# Substitutions in a nanobody designed against citrate lyase acyl carrier protein

The starting design is a 120-residue nanobody (VHH) modelled against a helix and an adjacent strand of citrate lyase acyl carrier protein from Shigella boydii serotype 18.

Target sequence: MKINQPAVAGTLESGDVMIRIAPLDTQDIDLQINSSVEKQFGDAIRTTILDVLAHYNVRGVQLNVDDKGTLDCILRARLEALLARASGIPTLPWEDCQ

Starting design: DVQLVESGGGLVQAGGSLRLSCAASGFISKVVLMYWGRQAPGKGREWVSGIRVGSESPAYASSVKGRFTISRDNAKNTLYLQMNNLKPEDTALYYCAKIEERSTRYRQYWGQGTQVTVSS

Structure prediction before any mutation:
Amino acid sequence: MKINQPAVAGTLESGDVMIRIAPLDTQDIDLQINSSVEKQFGDAIRTTILDVLAHYNVRGVQLNVDDKGTLDCILRARLEALLARASGIPTLPWEDCQ
Amino acid sequence: DVQLVESGGGLVQAGGSLRLSCAASGFISKVVLMYWGRQAPGKGREWVSGIRVGSESPAYASSVKGRFTISRDNAKNTLYLQMNNLKPEDTALYYCAKIEERSTRYRQYWGQGTQVTVSS
């Protein structure tokens, strides 16, 4: 999946996460996480993000994540919406958060 | 330097089994994720299965769930994919990959791949 443009998904409400993405001129992933629970869950949030990026073969991006205590399934859903917006692919098959 | 070397591919009849191995070398960074992908002729890359380093939690694409098993040997830094009940649609170049952490940046590395061909 090629990331062609900046995008945003999510909100800063309690239990949600806001994620911003932009393309980089390298093949690295630059991941900045601000979380109200980072001491306890920062590694889990980071690993989930990297799983989703690997799943969709995404690289060469900067992500800024503002987490307000999100659940794993919400984080995944926000990331998938974000990637669809940033890649210009309007109809990706998504699994619903249940 | 070569970071990942896949092996174990080959020709097998439908319903057969293969075990892929991926030897990782050169440890300058911390590995956080390893996975298998595949690329069939005329198709894009497809994620197959991944494993988180630490928790060792496996994940599978729906097309392979129940037939493939991912595992990892920490001591040897080796990733495995046991493939059972193979189908012709599993024919692809299978590659392993890893993600290494460096501060706030992550780098992905891929091997050259090993060919799996499933005849009907």
């Amino acid at each position: 999946m090629k990331i062609n443009q900046p995008a945003v998904a999510g909100t800063l409400e309690s239990g949600d996460v806001m994620i911003r993405i932009a393309p980089l001129d390298t093949q690295d992933i630059d991941l900045q996480i601000n979380s109200s629970v980072e001491k306890q869950f920062g590694d889990a949030i980071r690993t989930t993000i990297l799983d989703v990026l690997a799943h969709y073969n995404v690289r060469g991006v900067q992500l800024n994540v503002d987490d307000k205590g999100t659940l794993d399934c919400i984080l995944r859903a926000r990331l998938e919406a974000l990637l669809a917006r940033a890649s210009g692919i309007p109809t990706l098959p998504w699994e619903d958060c249940q | 330097d070569v970071q990942l070397v896949e092996s174990g591919g080959g020709l097998v009849q439908a319903g057969g089994s293969l075990r892929l191995s991926c030897a990782a070398s050169g440890f300058i960074s911390k590995v956080v994720l390893m996975y298998w992908g595949r690329q069939a002729p005329g198709k894009g890359r497809e994620w197959v299965s991944g494993i988180r380093v630490g928790s060792e939690s496996p994940a599978y694409a729906s097309s392979v769930k129940g037939r493939f098993t991912i595992s990892r040997d920490n001591a040897k830094n080796t990733l495995y994919l046991q493939m059972n009940n193979l189908k012709p649609e599993d024919t692809a170049l299978y590659y392993c990959a890893k993600i290494e952490e460096r501060s706030t940046r992550y780098r992905q590395y891929w091997g050259q791949g090993t060919q799996v061909t499933v005849s009907s």

All structures, and the effect of every substitution, are computed rather than measured. Numbering is sequential along each chain and follows no antibody scheme.

The binder's CDR3 lies along the target strand, where Tyr106 pairs with the backbone of target Ile29 and the flanking Arg105 and Arg107 meet acidic side chains. Binder Tyr35, Trp47, Arg52 and Ile99 rest on the helix, and Gln108 and Trp110 reach the loop that follows it.

(1) With Gln108Met in CDR3, predicted binding is greatly improved over the start. Glutamine touches target Ile29 and hydrogen-bonds to the backbone of Val58. Methionine gives up that bond but lies against target Ile29, Leu53, Ala54 and Arg59. This largely nonpolar patch probably suits a flexible hydrophobic side chain better than an amide. The design becomes the running best.

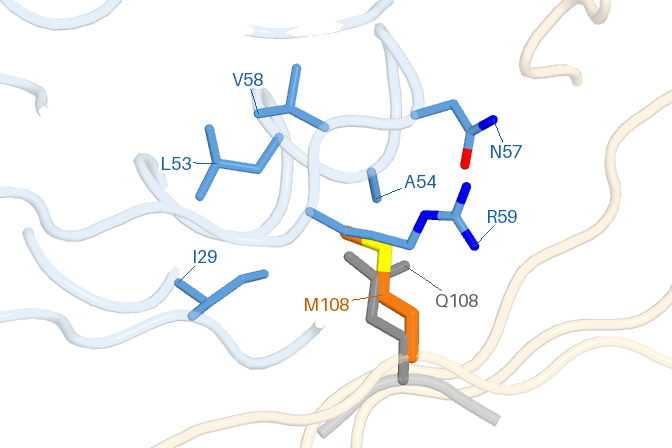
Gln108Met beside target Ile29, Leu53, Ala54 and Arg59, with the old side chain gray, the new one orange and target residues blue. These views use one predicted model apiece and draw its polar contacts as dashes; the discussion ignores those that don't recur across predictions.

(2) Met34Glu in CDR1 lowers predicted affinity and is not kept. Neither residue makes a consistent target contact. Binder Tyr35 gains hydrogen bonds to target Asp51, while binder Leu33, Arg52 and Arg105 each lose packing. The added charge may act indirectly, by shifting neighbouring residues.

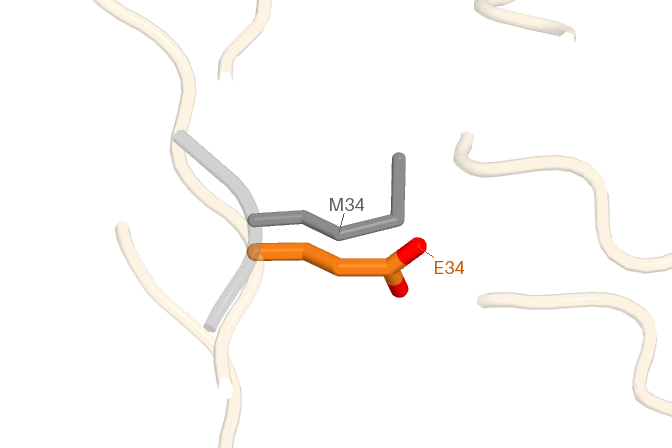
Met34Glu, with no target residue near enough to be drawn.

(3) Ser29Gly in CDR1 is probably disfavored by the calculation, so serine stays. The position is away from the target in both designs. Elsewhere, binder Thr104 gains a backbone hydrogen bond to target Leu31, and packing against target Ile29 passes from Met108 to Tyr106. These shifts do not clearly explain the result.

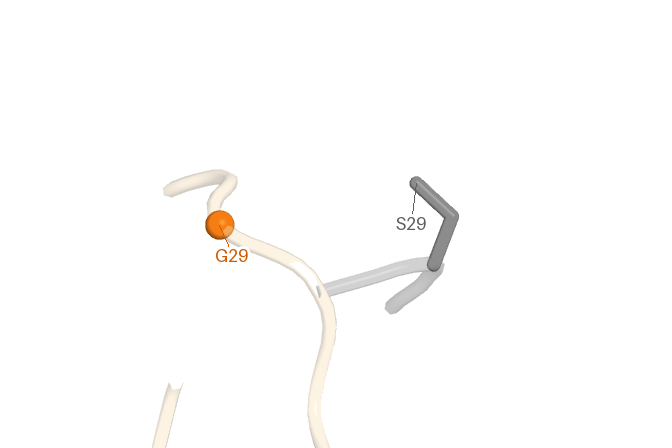
Ser29Gly, with the old binder laid onto the new pose and no target residue within drawing range.

(4) Ser103Gly in CDR3 leaves predicted binding essentially unchanged, and the running best stands. Neither residue engages the target steadily, which may explain the tolerance. Changes elsewhere, including a new salt bridge from binder Arg102 to target Asp28, bring no net benefit.

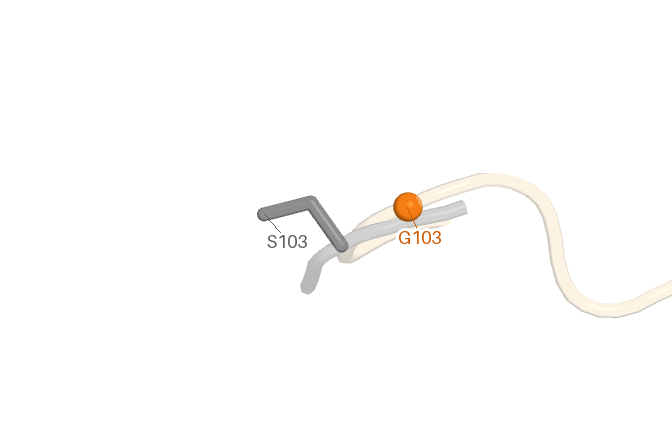
Ser103Gly, with no target residue close enough to appear.

(5) Computed binding goes down with Tyr35Ile in CDR1, and tyrosine is retained. The aromatic ring rests on target Ala54, whereas isoleucine only grazes Asp51 and Ala54. The shorter, branched side chain seems to reach the helix poorly. The salt bridge from binder Arg105 to target Asp28 is also lost.

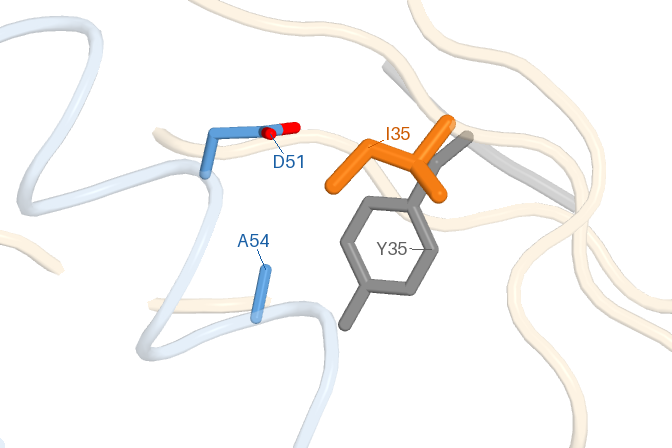
Tyr35Ile beside target Asp51 and Ala54.

(6) The Met108Phe design is predicted to bind far more weakly and is dropped. Methionine fits among target Ile29, Leu53, Ala54 and Arg59, but with phenylalanine the binder cannot be placed reliably. Taken with the glutamine result, this suggests that the site needs a side chain that is both nonpolar and adaptable, and that a rigid ring is too bulky.

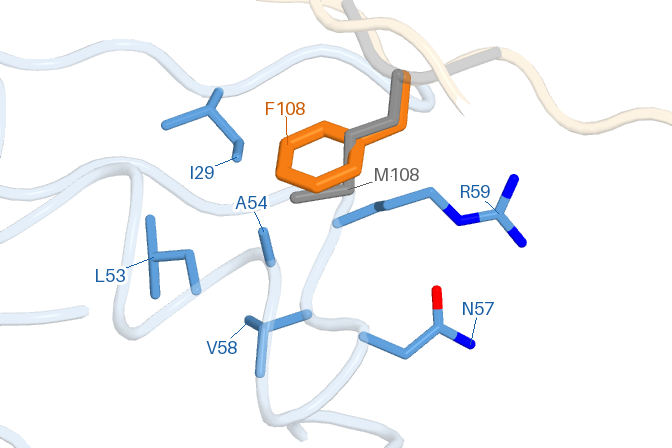
Met108Phe among target Ile29, Leu53, Ala54, Asn57, Val58 and Arg59.

(7) Predicted affinity is about the same with Arg105Lys in CDR3, which is not carried forward. Arginine forms salt bridges with target Asp28 and Asp30, and lysine lies against both without them. A long, positive side chain near this acidic pair may be enough.

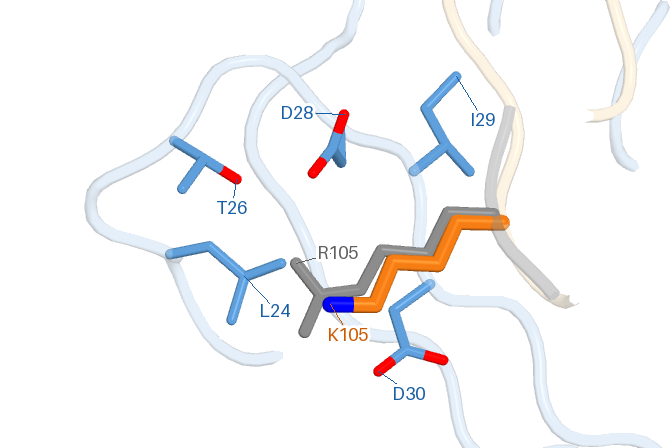
Arg105Lys near target Leu24, Thr26, Asp28, Ile29 and Asp30.

(8) Arg107Leu in CDR3 reduces predicted binding and is set aside. Leucine still touches target Asp28 but cannot replace arginine's salt bridge to it, and binder Arg105 loses its hold on target Asp30. A nonpolar group is a poor partner for a carboxylate, and new hydrogen bonds from binder Thr104 apparently do not compensate.

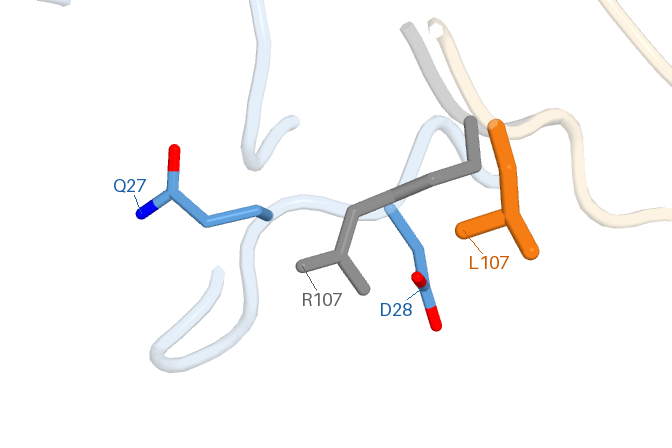
Arg107Leu beside target Gln27 and Asp28.

(9) Arg107Pro is disfavored by the calculation, so arginine remains. Proline hardly reaches target Asp28, which loses its salt bridges to both binder Arg107 and Arg105. Proline also restricts the backbone, but the loss it shares with leucine points to the missing charge pair as the likelier cause.

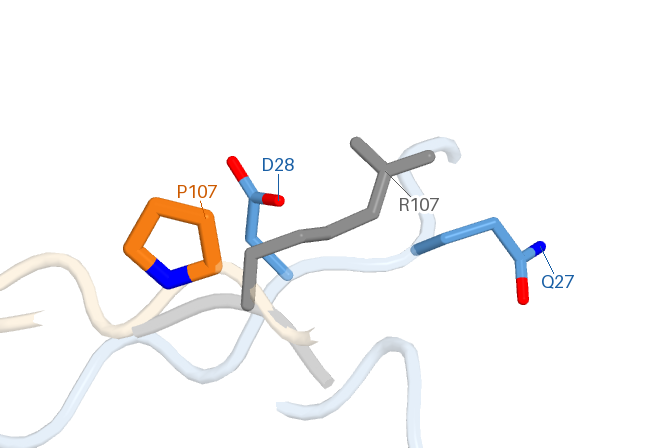
Arg107Pro beside target Gln27 and Asp28.

(10) Val32Ile in CDR1, Gly54Glu in CDR2 and Ser103Gly together leave computed binding about level, and none is adopted here. Isoleucine, like valine, only brushes target Leu50. Glu54 brings a negative charge near target Asp43, and position 103 still has no stable partner. The binder framework gains contacts with target Gln98, while some packing along the helix is lost.

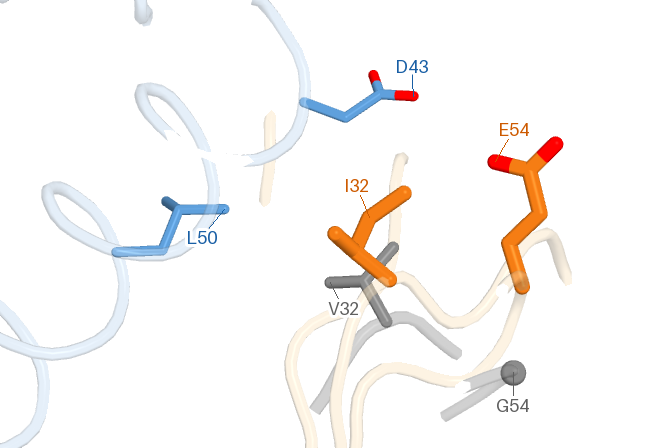
Val32Ile and Gly54Glu with target Asp43 and Leu50.

(11) With Ser29Gly, Val32Ile and Ser103Gly combined, predicted binding is effectively unchanged, as is the running best. Neither glycine holds a target contact, and position 32 remains at the fringe of target Leu50. The probable cost of Ser29Gly alone is not evident in this combination.

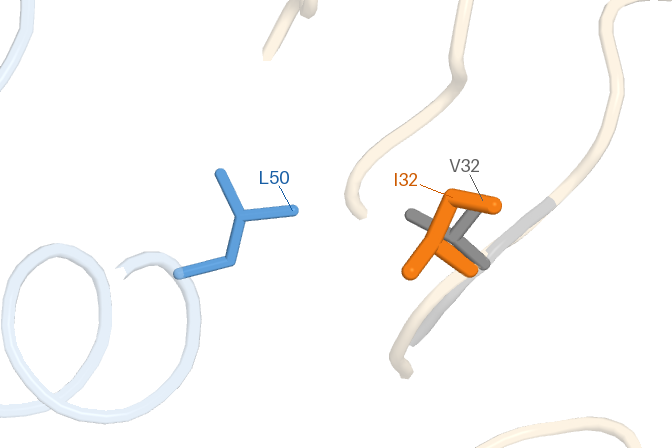
Val32Ile beside target Leu50.

(12) The design combining Val32Ile, Gly54Glu and Ser55Thr is predicted to bind more tightly and becomes the running best. Ile32 now settles against target Leu50, a plausible hydrophobic gain over valine. Glu54 again sits near the like-charged target Asp43, and Thr55 in CDR2, like the serine before it, makes no lasting contact. Design 10 shares the first two substitutions without a gain, so threonine may help indirectly, but no substitution is isolated here.

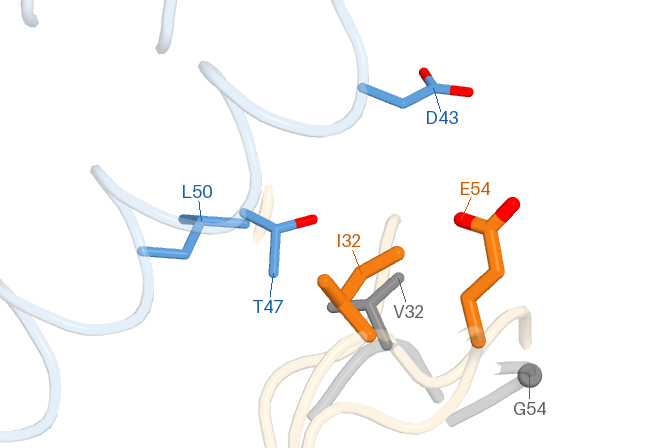
Val32Ile and Gly54Glu with target Asp43, Thr47 and Leu50.

(13) Tyr106Leu in CDR3 sharply lowers predicted affinity and is not kept. Besides its backbone pairing with target Ile29, tyrosine lies against Leu31, Arg46 and Leu50 and hydrogen-bonds to Arg46. The leucine design yields no dependable model of the complex. Leucine presumably lacks the reach and polar tip needed to span the target's strand and helix.

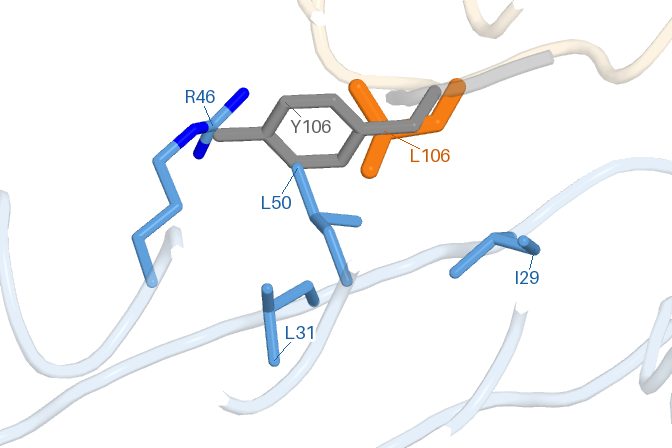
Tyr106Leu among target Ile29, Leu31, Arg46 and Leu50.

(14) Computed binding goes up with Glu54Arg in CDR2, and the substitution is kept. Glutamate places a like charge near target Asp43, whereas arginine offers the opposite charge, though with only glancing contact. The gain probably reflects relief of repulsion or longer-range attraction, since no salt bridge appears.

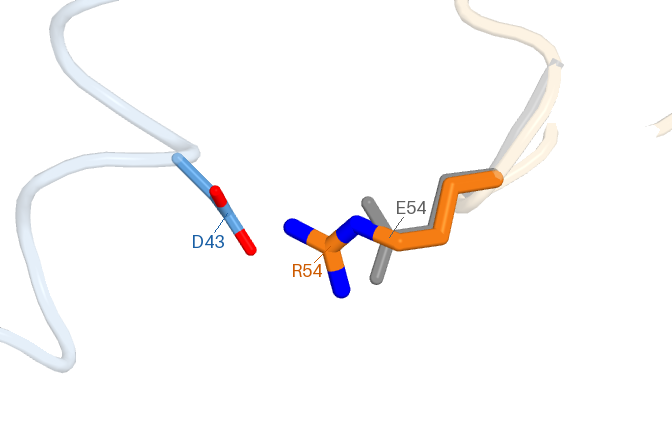
Glu54Arg beside target Asp43.

Design 14 is the best overall, differing from the start by Val32Ile, Gly54Arg, Ser55Thr and Gln108Met. It is predicted to bind far more tightly than the starting design, with moderate confidence in the modelled interface.

Final design: DVQLVESGGGLVQAGGSLRLSCAASGFISKVILMYWGRQAPGKGREWVSGIRVRTESPAYASSVKGRFTISRDNAKNTLYLQMNNLKPEDTALYYCAKIEERSTRYRMYWGQGTQVTVSS

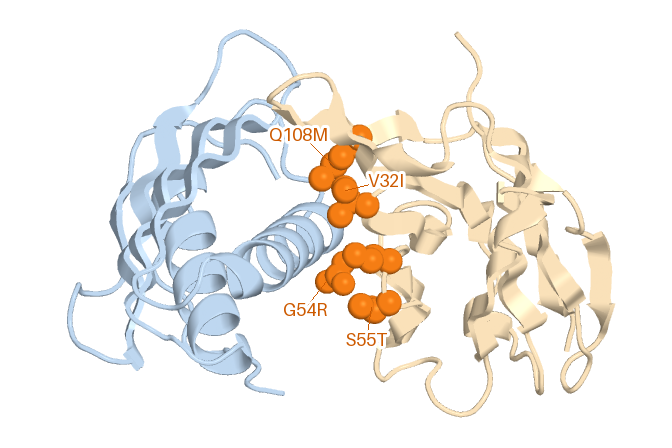
The final complex, with the target pale blue, the binder pale orange and side chains that differ from the start as orange spheres.

The predictions favor a binder anchored by CDR3, with tyrosine at 106 spanning strand and helix, and flexible, nonpolar methionine at 108 against target Ile29, Leu53 and Ala54. Target Asp28 and Asp30 call for positive partners: arginine at binder position 107, and arginine or lysine at 105. Along the helix, the calculation prefers binder Tyr35 against target Ala54, and arginine over glutamate at 54, near target Asp43. Binder Ile32 and Thr55 are supported only as part of a combination. The choices most strongly disfavored are leucine at 106 and phenylalanine or glutamine at 108, followed by uncharged leucine or proline at 107, isoleucine at 35 and glutamate at 34.